Minibinder design against a VOC family protein

The target was a VOC family protein from Pseudomonadota.

Target sequence: MLDHVGIHTNQLPLMKGFYENALAPLGYEKIYEHEDGAGFGQNGEISLWIVSTGATGRGINIALQSEDRVGVVRFYNAAMAEGATSSGGPALRPQFHPDFFAAFVIDPDGNNLSAICRSPE

Starting minibinder: SRIVRVTVDGRPYVVVFGSASADDDAYEEAKDFVRDYIRMMREEAEEAGEDGDDGPDITIIIVPFRASEDTAEDFEDYVRSL

Computed backbone of the complex, before any changes:
């Protein structure tokens, strides 16, 4: 059985573009596009929906595993280029783990979004 | 996508599995990733002195590998044990 998780937004065009560009460096692509939503994932399978239902996800926190540090940096740069607010640029955060390399942003709807890599590279 | 829903420290988490092929190393790395993320959430909560904090309604953790039902159940048990 396949399930989905969805972020609900009142500003769908902005959020579609934001997630398309921010998640691309992490290997995600837009799998499905419709006027009332978009689905993002890998290998033809959607992991995350952005949908227009009017109920916002104020206080949603989203964390994505990155394969390497370059993915974290590119995620951050792409998110910032699409209008994110920074909550912490790409950096080691050894207080959590010696190889914990992460970037934290706030998406256009105010949700926390992060990419995290534990790889030394 | 297969998902698991768990509560850790009274906070709801949803782990979403992707579709990448994974070996045992990828599975263990994803468990380490989730463990370290939850440790971070705990440390930030402790430092903030969370007396009625309005933390996020839900935390969605997305890992890239595909999970069978058995793998997802094992992952759920692991996360619940954290």
């Amino acid at each position: 059985m396949l399930d989905h998780v969805g972020i609900h937004t009142n500003q769908l065009p902005l959020m579609k573009g934001f997630y398309e560009n921010a998640l691309a460096p992490l290997g995600y692509e837009k799998i499905y596009e419709h006027e009332d939503g978009a689905g993002f994932g890998q290998n033809g399978e959607i992991s995350l929906w952005i949908v227009s239902t009017g109920a916002t996800g104020r206080g949603i926190n989203i964390a994505l595993q990155s394969e390497d540090r370059v993915g974290v940096v590119r995620f951050y740069n792409a998110a910032m280029a699409e209008g994110a607010t920074s909550s912490g640029g790409p950096a080691l955060r050894p207080q959590f783990h010696p190889d914990f390399f992460a970037a934290f942003v706030i998406d256009p709807d105010g949700n926390n979004l992060s990419a995290i890599c534990r790889s030394p590279e | 996508s297969r998902i698991v829903r768990v509560t850790v420290d009274g906070r709801p988490y949803v782990v979403v599995f992707g579709s990448a092929s994974a070996d045992d190393d990828a599975y263990e790395e994803a468990k380490d990733f989730v463990r370290d993320y939850i440790r971070m959430m705990r440390e930030e909560a402790e430092e903030a002195g969370e007396d009625g904090d309005d933390g996020p309604d839900i935390t969605i953790i997305i890992v890239p590998f595909r999970a069978s039902e058995d793998t997802a159940e094992d992952f759920e048990d692991y996360v619940r044990s954290l």

All structures and binding effects described here were computed, not measured.

The first candidate made the substitution E29I in the binder's first helix, and computed binding fell sharply. E29 had formed a salt bridge with target R118, which a hydrocarbon side chain cannot do. The variant had no reliable pose, so the lost charge pairing was only a likely explanation. The starting design remained the reference.

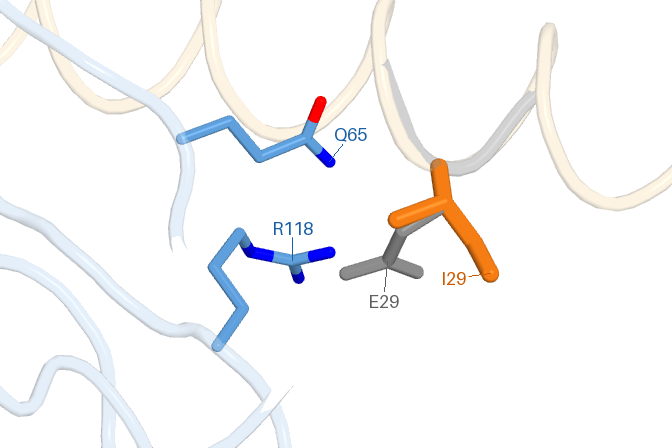
E29I near target Q65 and R118, with the old side chain gray, the new one orange and target residues blue. These views use one predicted model apiece and draw its polar contacts as dashes; only those that persist from model to model count as bonds in the text.

Combining I58F, I61V and I62V sent computed binding far down, with no dependable pose. Binder residues 58 to 62 had run alongside target N61 to Q65, pairing through backbone hydrogen bonds. Binder I58 had rested on target I60 and binder I62 on target Y28 and L64, while I61 only grazed target A63. Altered packing may have unsettled this pairing, but no one substitution could be blamed.

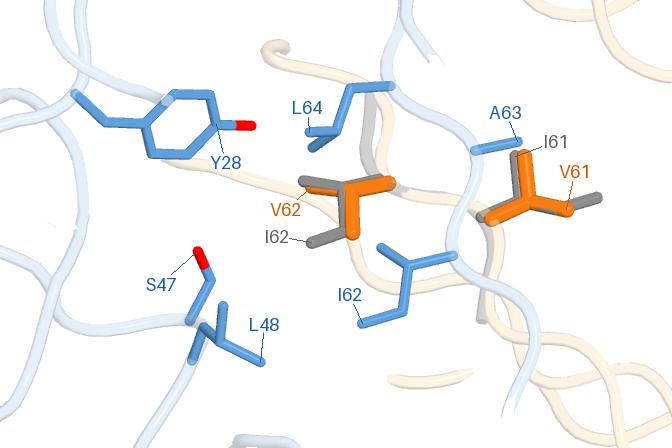
I62V and I61V beside target Y28, L48, A63 and L64.

With S19R, computed binding went down. This loop serine had hydrogen-bonded to target N43 and the Q42 backbone while lying against E45. Arginine might have paired with that glutamate, but the model could not place the variant with confidence. The site probably favored a short hydrogen-bonding group.

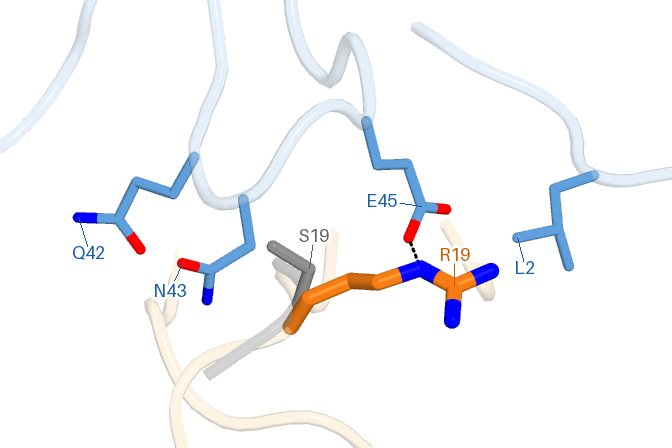
S19R with target Q42, N43 and E45.

M41Q, in the first helix, caused a steep drop in computed binding. The methionine had only brushed target N61, so direct contacts did not explain the loss of a reliable pose. A polar amide may have weakened the binder's own hydrophobic packing.

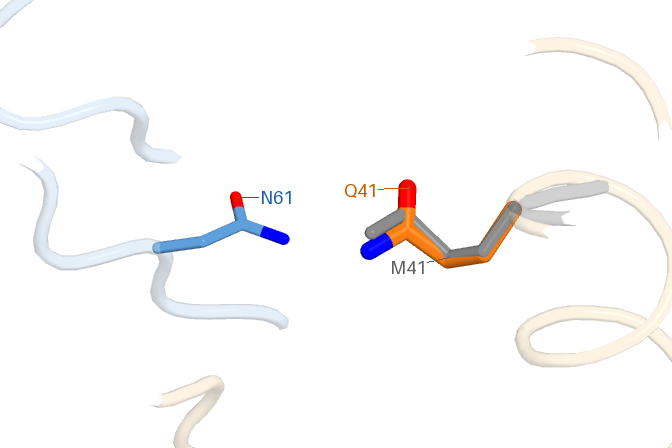
M41Q next to target N61.

Computed binding also fell heavily with G18N, and the pose became uncertain. This loop glycine had made only slight contact with target E45 and S47. There may have been no room for a side chain, or the loop may have needed glycine's backbone freedom.

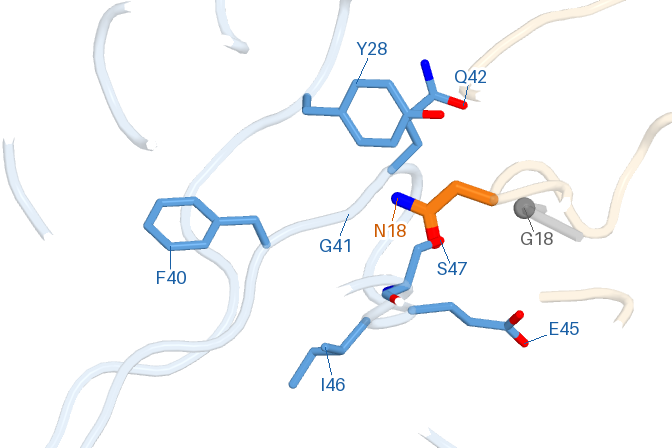
G18N near target Q42, E45 and S47.

The Y37Q candidate lowered computed binding greatly and gave no trustworthy pose. From the first helix, Y37 had packed against target A63 and I116 and hydrogen-bonded to N61. Glutamine can form hydrogen bonds too, so the broad aromatic ring was the likelier missing feature.

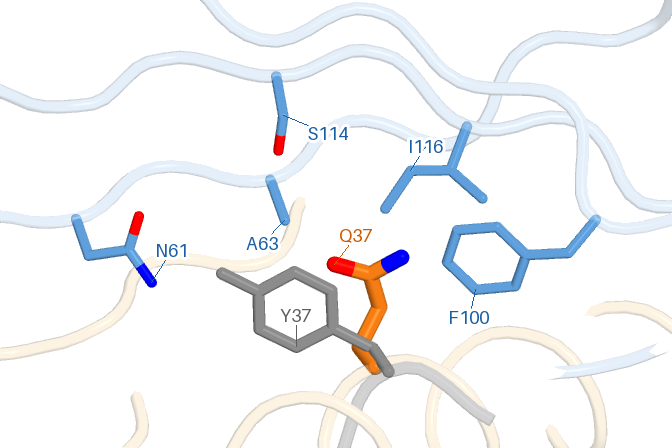
Y37Q among target N61, A63 and I116.

D53A raised computed binding substantially and became the reference. Neither residue at this loop position held a steady contact with the target. Elsewhere, binder I62 gained packing with target L48, while Y37 lost its hydrogen bond to target N61 and binder I60 lost contact with target I62. These shifts did not clearly explain the gain. Removing a charge from an acidic loop may have helped indirectly.

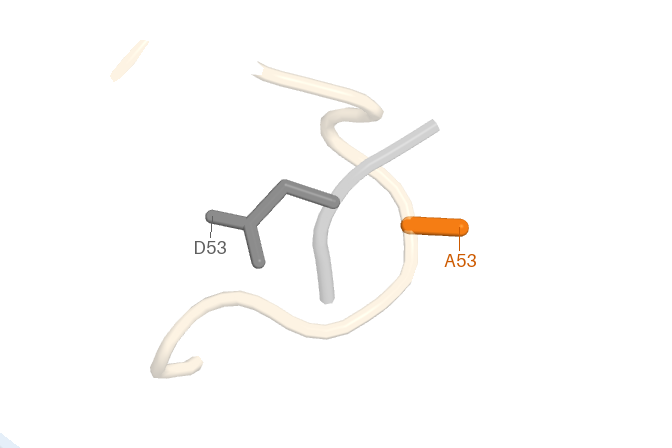
D53A, with no target residue close enough to be drawn.

Together, M40F, I58T and V63I brought computed binding down. In the first helix, F40 kept methionine's contacts with target F96 and F104 but missed F100. T58 preserved the backbone bond to target N61 without packing on target I60, and I63 lost valine's marginal contacts. Among other shifts, binder D32 lost its salt bridge to target R118. Thinner packing plausibly contributed, though the substitutions could not be judged separately.

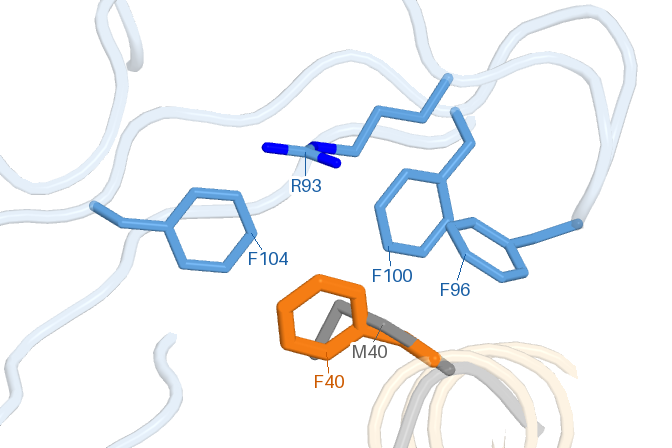
M40F facing target F96, F100 and F104.

Computed binding went up with D57Q, which was carried forward. In the reference, this loop aspartate had formed a salt bridge with target R58. Glutamine instead hydrogen-bonded to target N61 and the G59 backbone, and lay along target G59, I60 and N61. Its longer, neutral side chain apparently fitted this stretch well enough to outweigh an exposed charge pair.

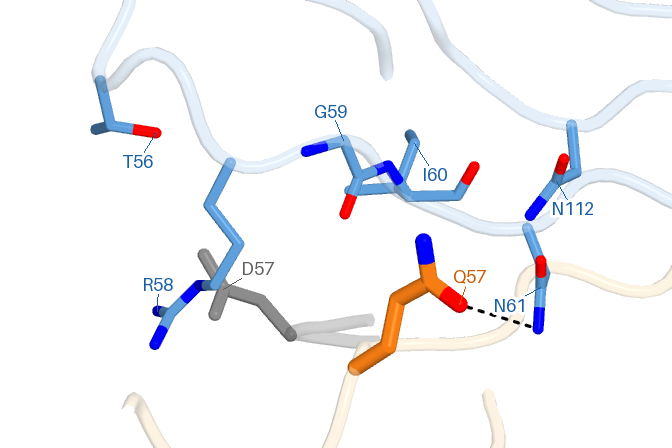
D57Q alongside target R58, G59, I60 and N61.

On its own, I62V cut computed binding severely and left the pose unresolved. In the binder's third strand, I62 had packed against target Y28, L48 and L64 while its backbone bonded to A63 and Q65. Valine is just one carbon smaller, suggesting that this hydrophobic site needed isoleucine's full reach. The substitution might also have been enough to account for the earlier combination that contained it.

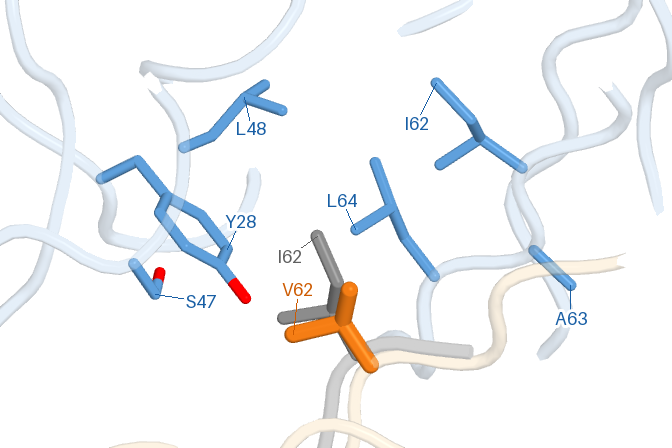
I62V with target Y28, L48 and L64.

A candidate carrying F17K, S19T and R66Q showed a large fall in computed binding. T19 still lay against target E45 but lacked serine's hydrogen bonds to Q42 and N43. K17 lost phenylalanine's faint contact with target S47, and position 66 had no steady partner before or after. Binder S1 also lost its bond to the target I46 backbone. The result fitted a preference for serine at 19, although lysine could equally have disturbed the second strand.

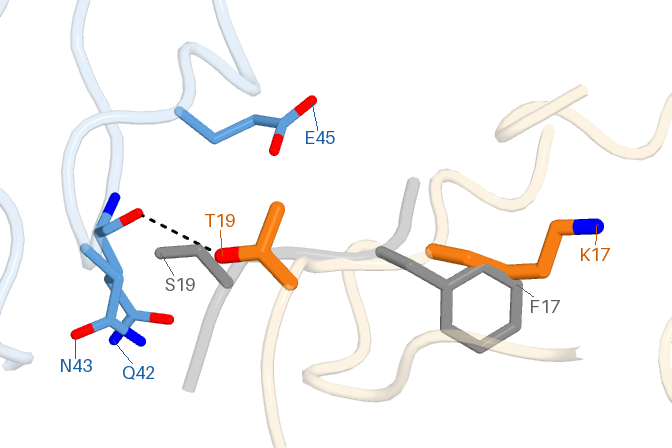
S19T and F17K near target Q42, N43 and E45.

M40E, Q57N and T59D together drove computed binding far down, and no reliable pose emerged. Glutamate put a charge where methionine had met target F96, F100 and F104. Asparagine shortened the side chain that had reached target G59 and N61, and aspartate replaced a threonine hydrogen-bonded to N61. A charge among aromatic rings looked especially unfavorable, but its share was unknown.

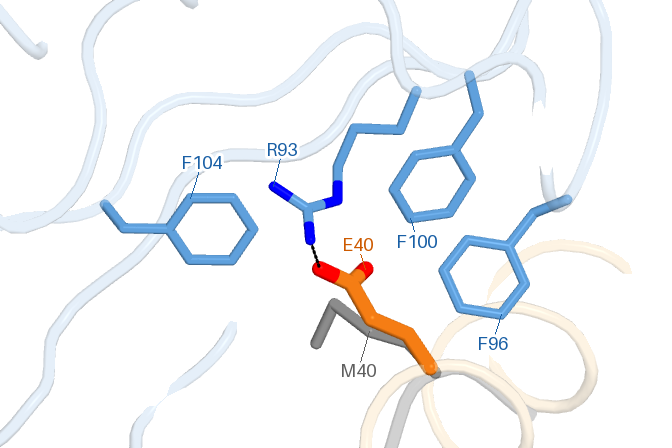
M40E beside target F96, F100 and F104.

After D32M, in the first helix, computed binding was much lower. Methionine still lay against target R118 but could not keep aspartate's salt bridge, and binder I62 lost contact with target L48. As with E29I, the result suggested that R118 needed acidic partners and that nonpolar contact was a poor replacement.

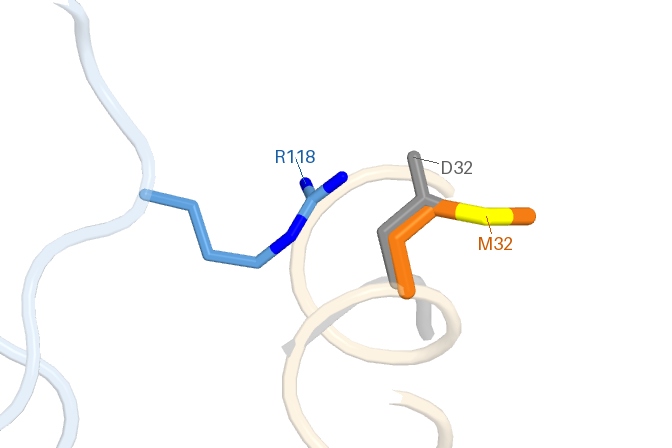
D32M against target R118.

R5Y, in the first strand, reduced computed binding by a wide margin. Arginine had lightly touched target D3 and V5, whereas tyrosine made no steady contact. New hydrogen bonds from binder S1 to target D3 and S47 did not compensate, and binder I62 again left target L48. Losing a positive charge near D3 may have mattered, though such light contacts explained little.

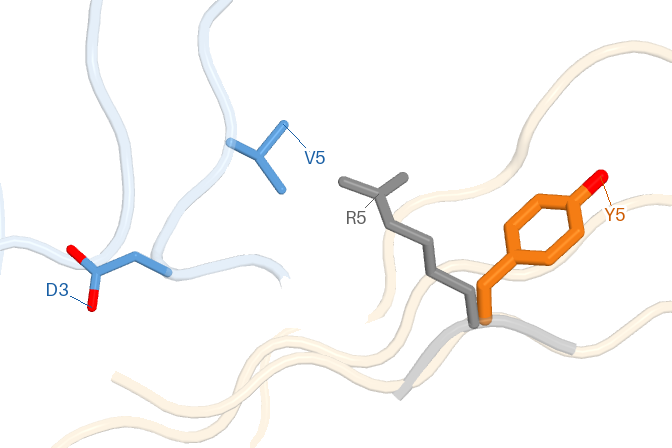
R5Y near target D3 and V5.

Computed binding declined with D23S, R39K and D77A. K39, in the first helix, packed against target F96, which arginine had only skimmed. Positions 23 and 77 had no steady target contact in either form, so the contacts did not account for the decline. Removing acids away from the interface was evidently no general recipe.

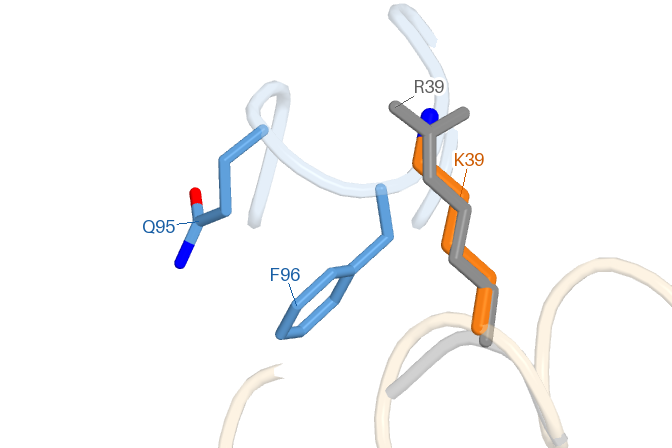
R39K next to target Q95 and F96.

P64N moved computed binding up and entered the reference. Just beyond the third strand, proline had simply rested against target Q65. Asparagine kept that contact and added hydrogen bonds with target Q65 and E67, although binder I62 lost its packing with target Y28 and L48. Unlike proline, asparagine has both a backbone NH and a polar side chain, which probably let it extend the bonding along the target strand.

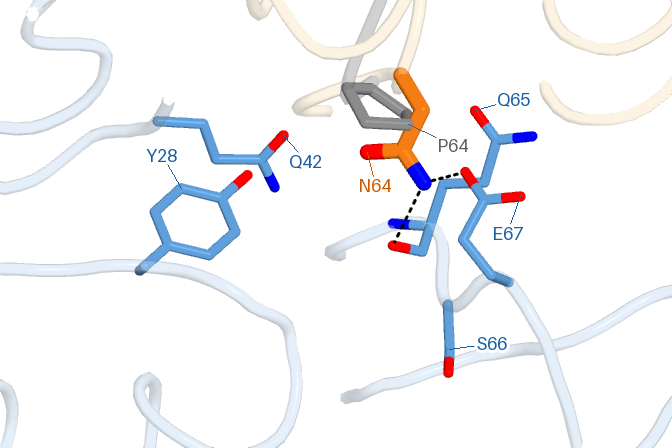
P64N with target Q65, S66 and E67.

With M40F, E43Q and P56D, computed binding rose, and the substitutions were kept. This time F40 contacted target F96, F100 and F104, as methionine had. Q43 retained glutamate's packing on target F96, and D56 came loosely alongside target R58, where proline had no steady contact. Aromatic packing or charge attraction may have helped, but neither was isolated. The earlier decline with M40F could therefore have come from its accompanying substitutions.

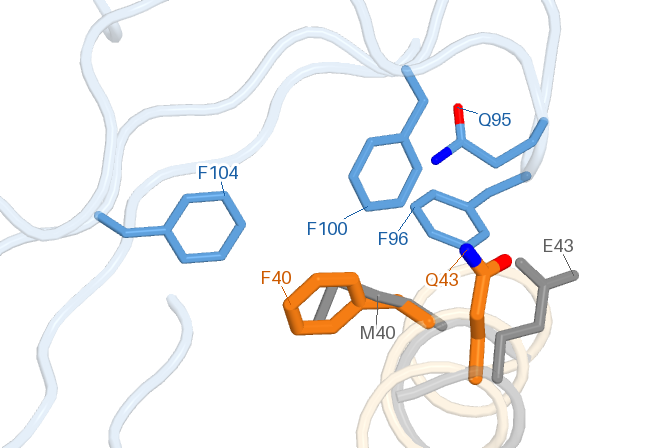
M40F and E43Q near target F96, F100 and F104.

This candidate was the best overall, carrying M40F, E43Q, D53A, P56D, D57Q and P64N. Its computed binding was far above that of the starting design, and its interface was predicted with confidence.

Final sequence: SRIVRVTVDGRPYVVVFGSASADDDAYEEAKDFVRDYIRFMRQEAEEAGEDGADGDQITIIIVNFRASEDTAEDFEDYVRSL

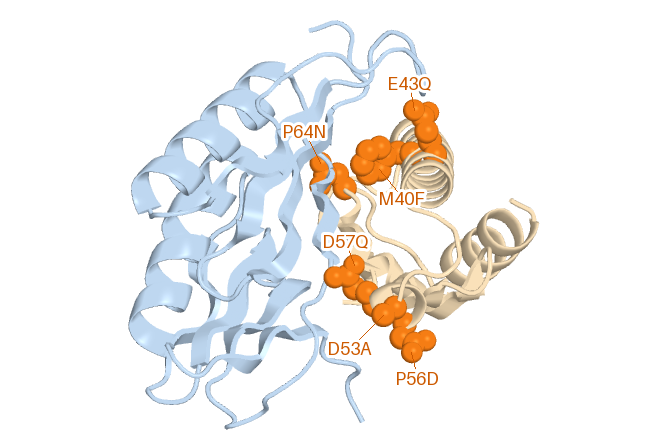
The final complex, with the target pale blue, the binder pale orange and side chains that differ from the start shown as orange spheres.

The predictions favored a binder strand paired with target N61, A63 and Q65, with isoleucine at binder 60 and especially at 62, against target L64. At the ends of this strand they favored neutral amides: Q57 by target G59 and N61, and N64 by target Q65 and E67. On the helix, they favored acids at 29 and 32 for target R118, which D36 also engaged, tyrosine at 37 over target A63 and I116, and methionine or phenylalanine at 40 against the target's phenylalanine cluster. Binder R5, which formed a salt bridge with target D3 in the final model, was worth keeping, as were G18, S19 and M41. Alanine was preferred to aspartate at 53, for reasons the contacts left open.

The changes to avoid, on these predictions, were nonpolar replacements at binder 29 or 32, a smaller side chain at 62, loss of the ring at 37, added bulk at 18 or 19 and, less certainly, a charge at 40. Light contact with the target did not mean that a position was free to change.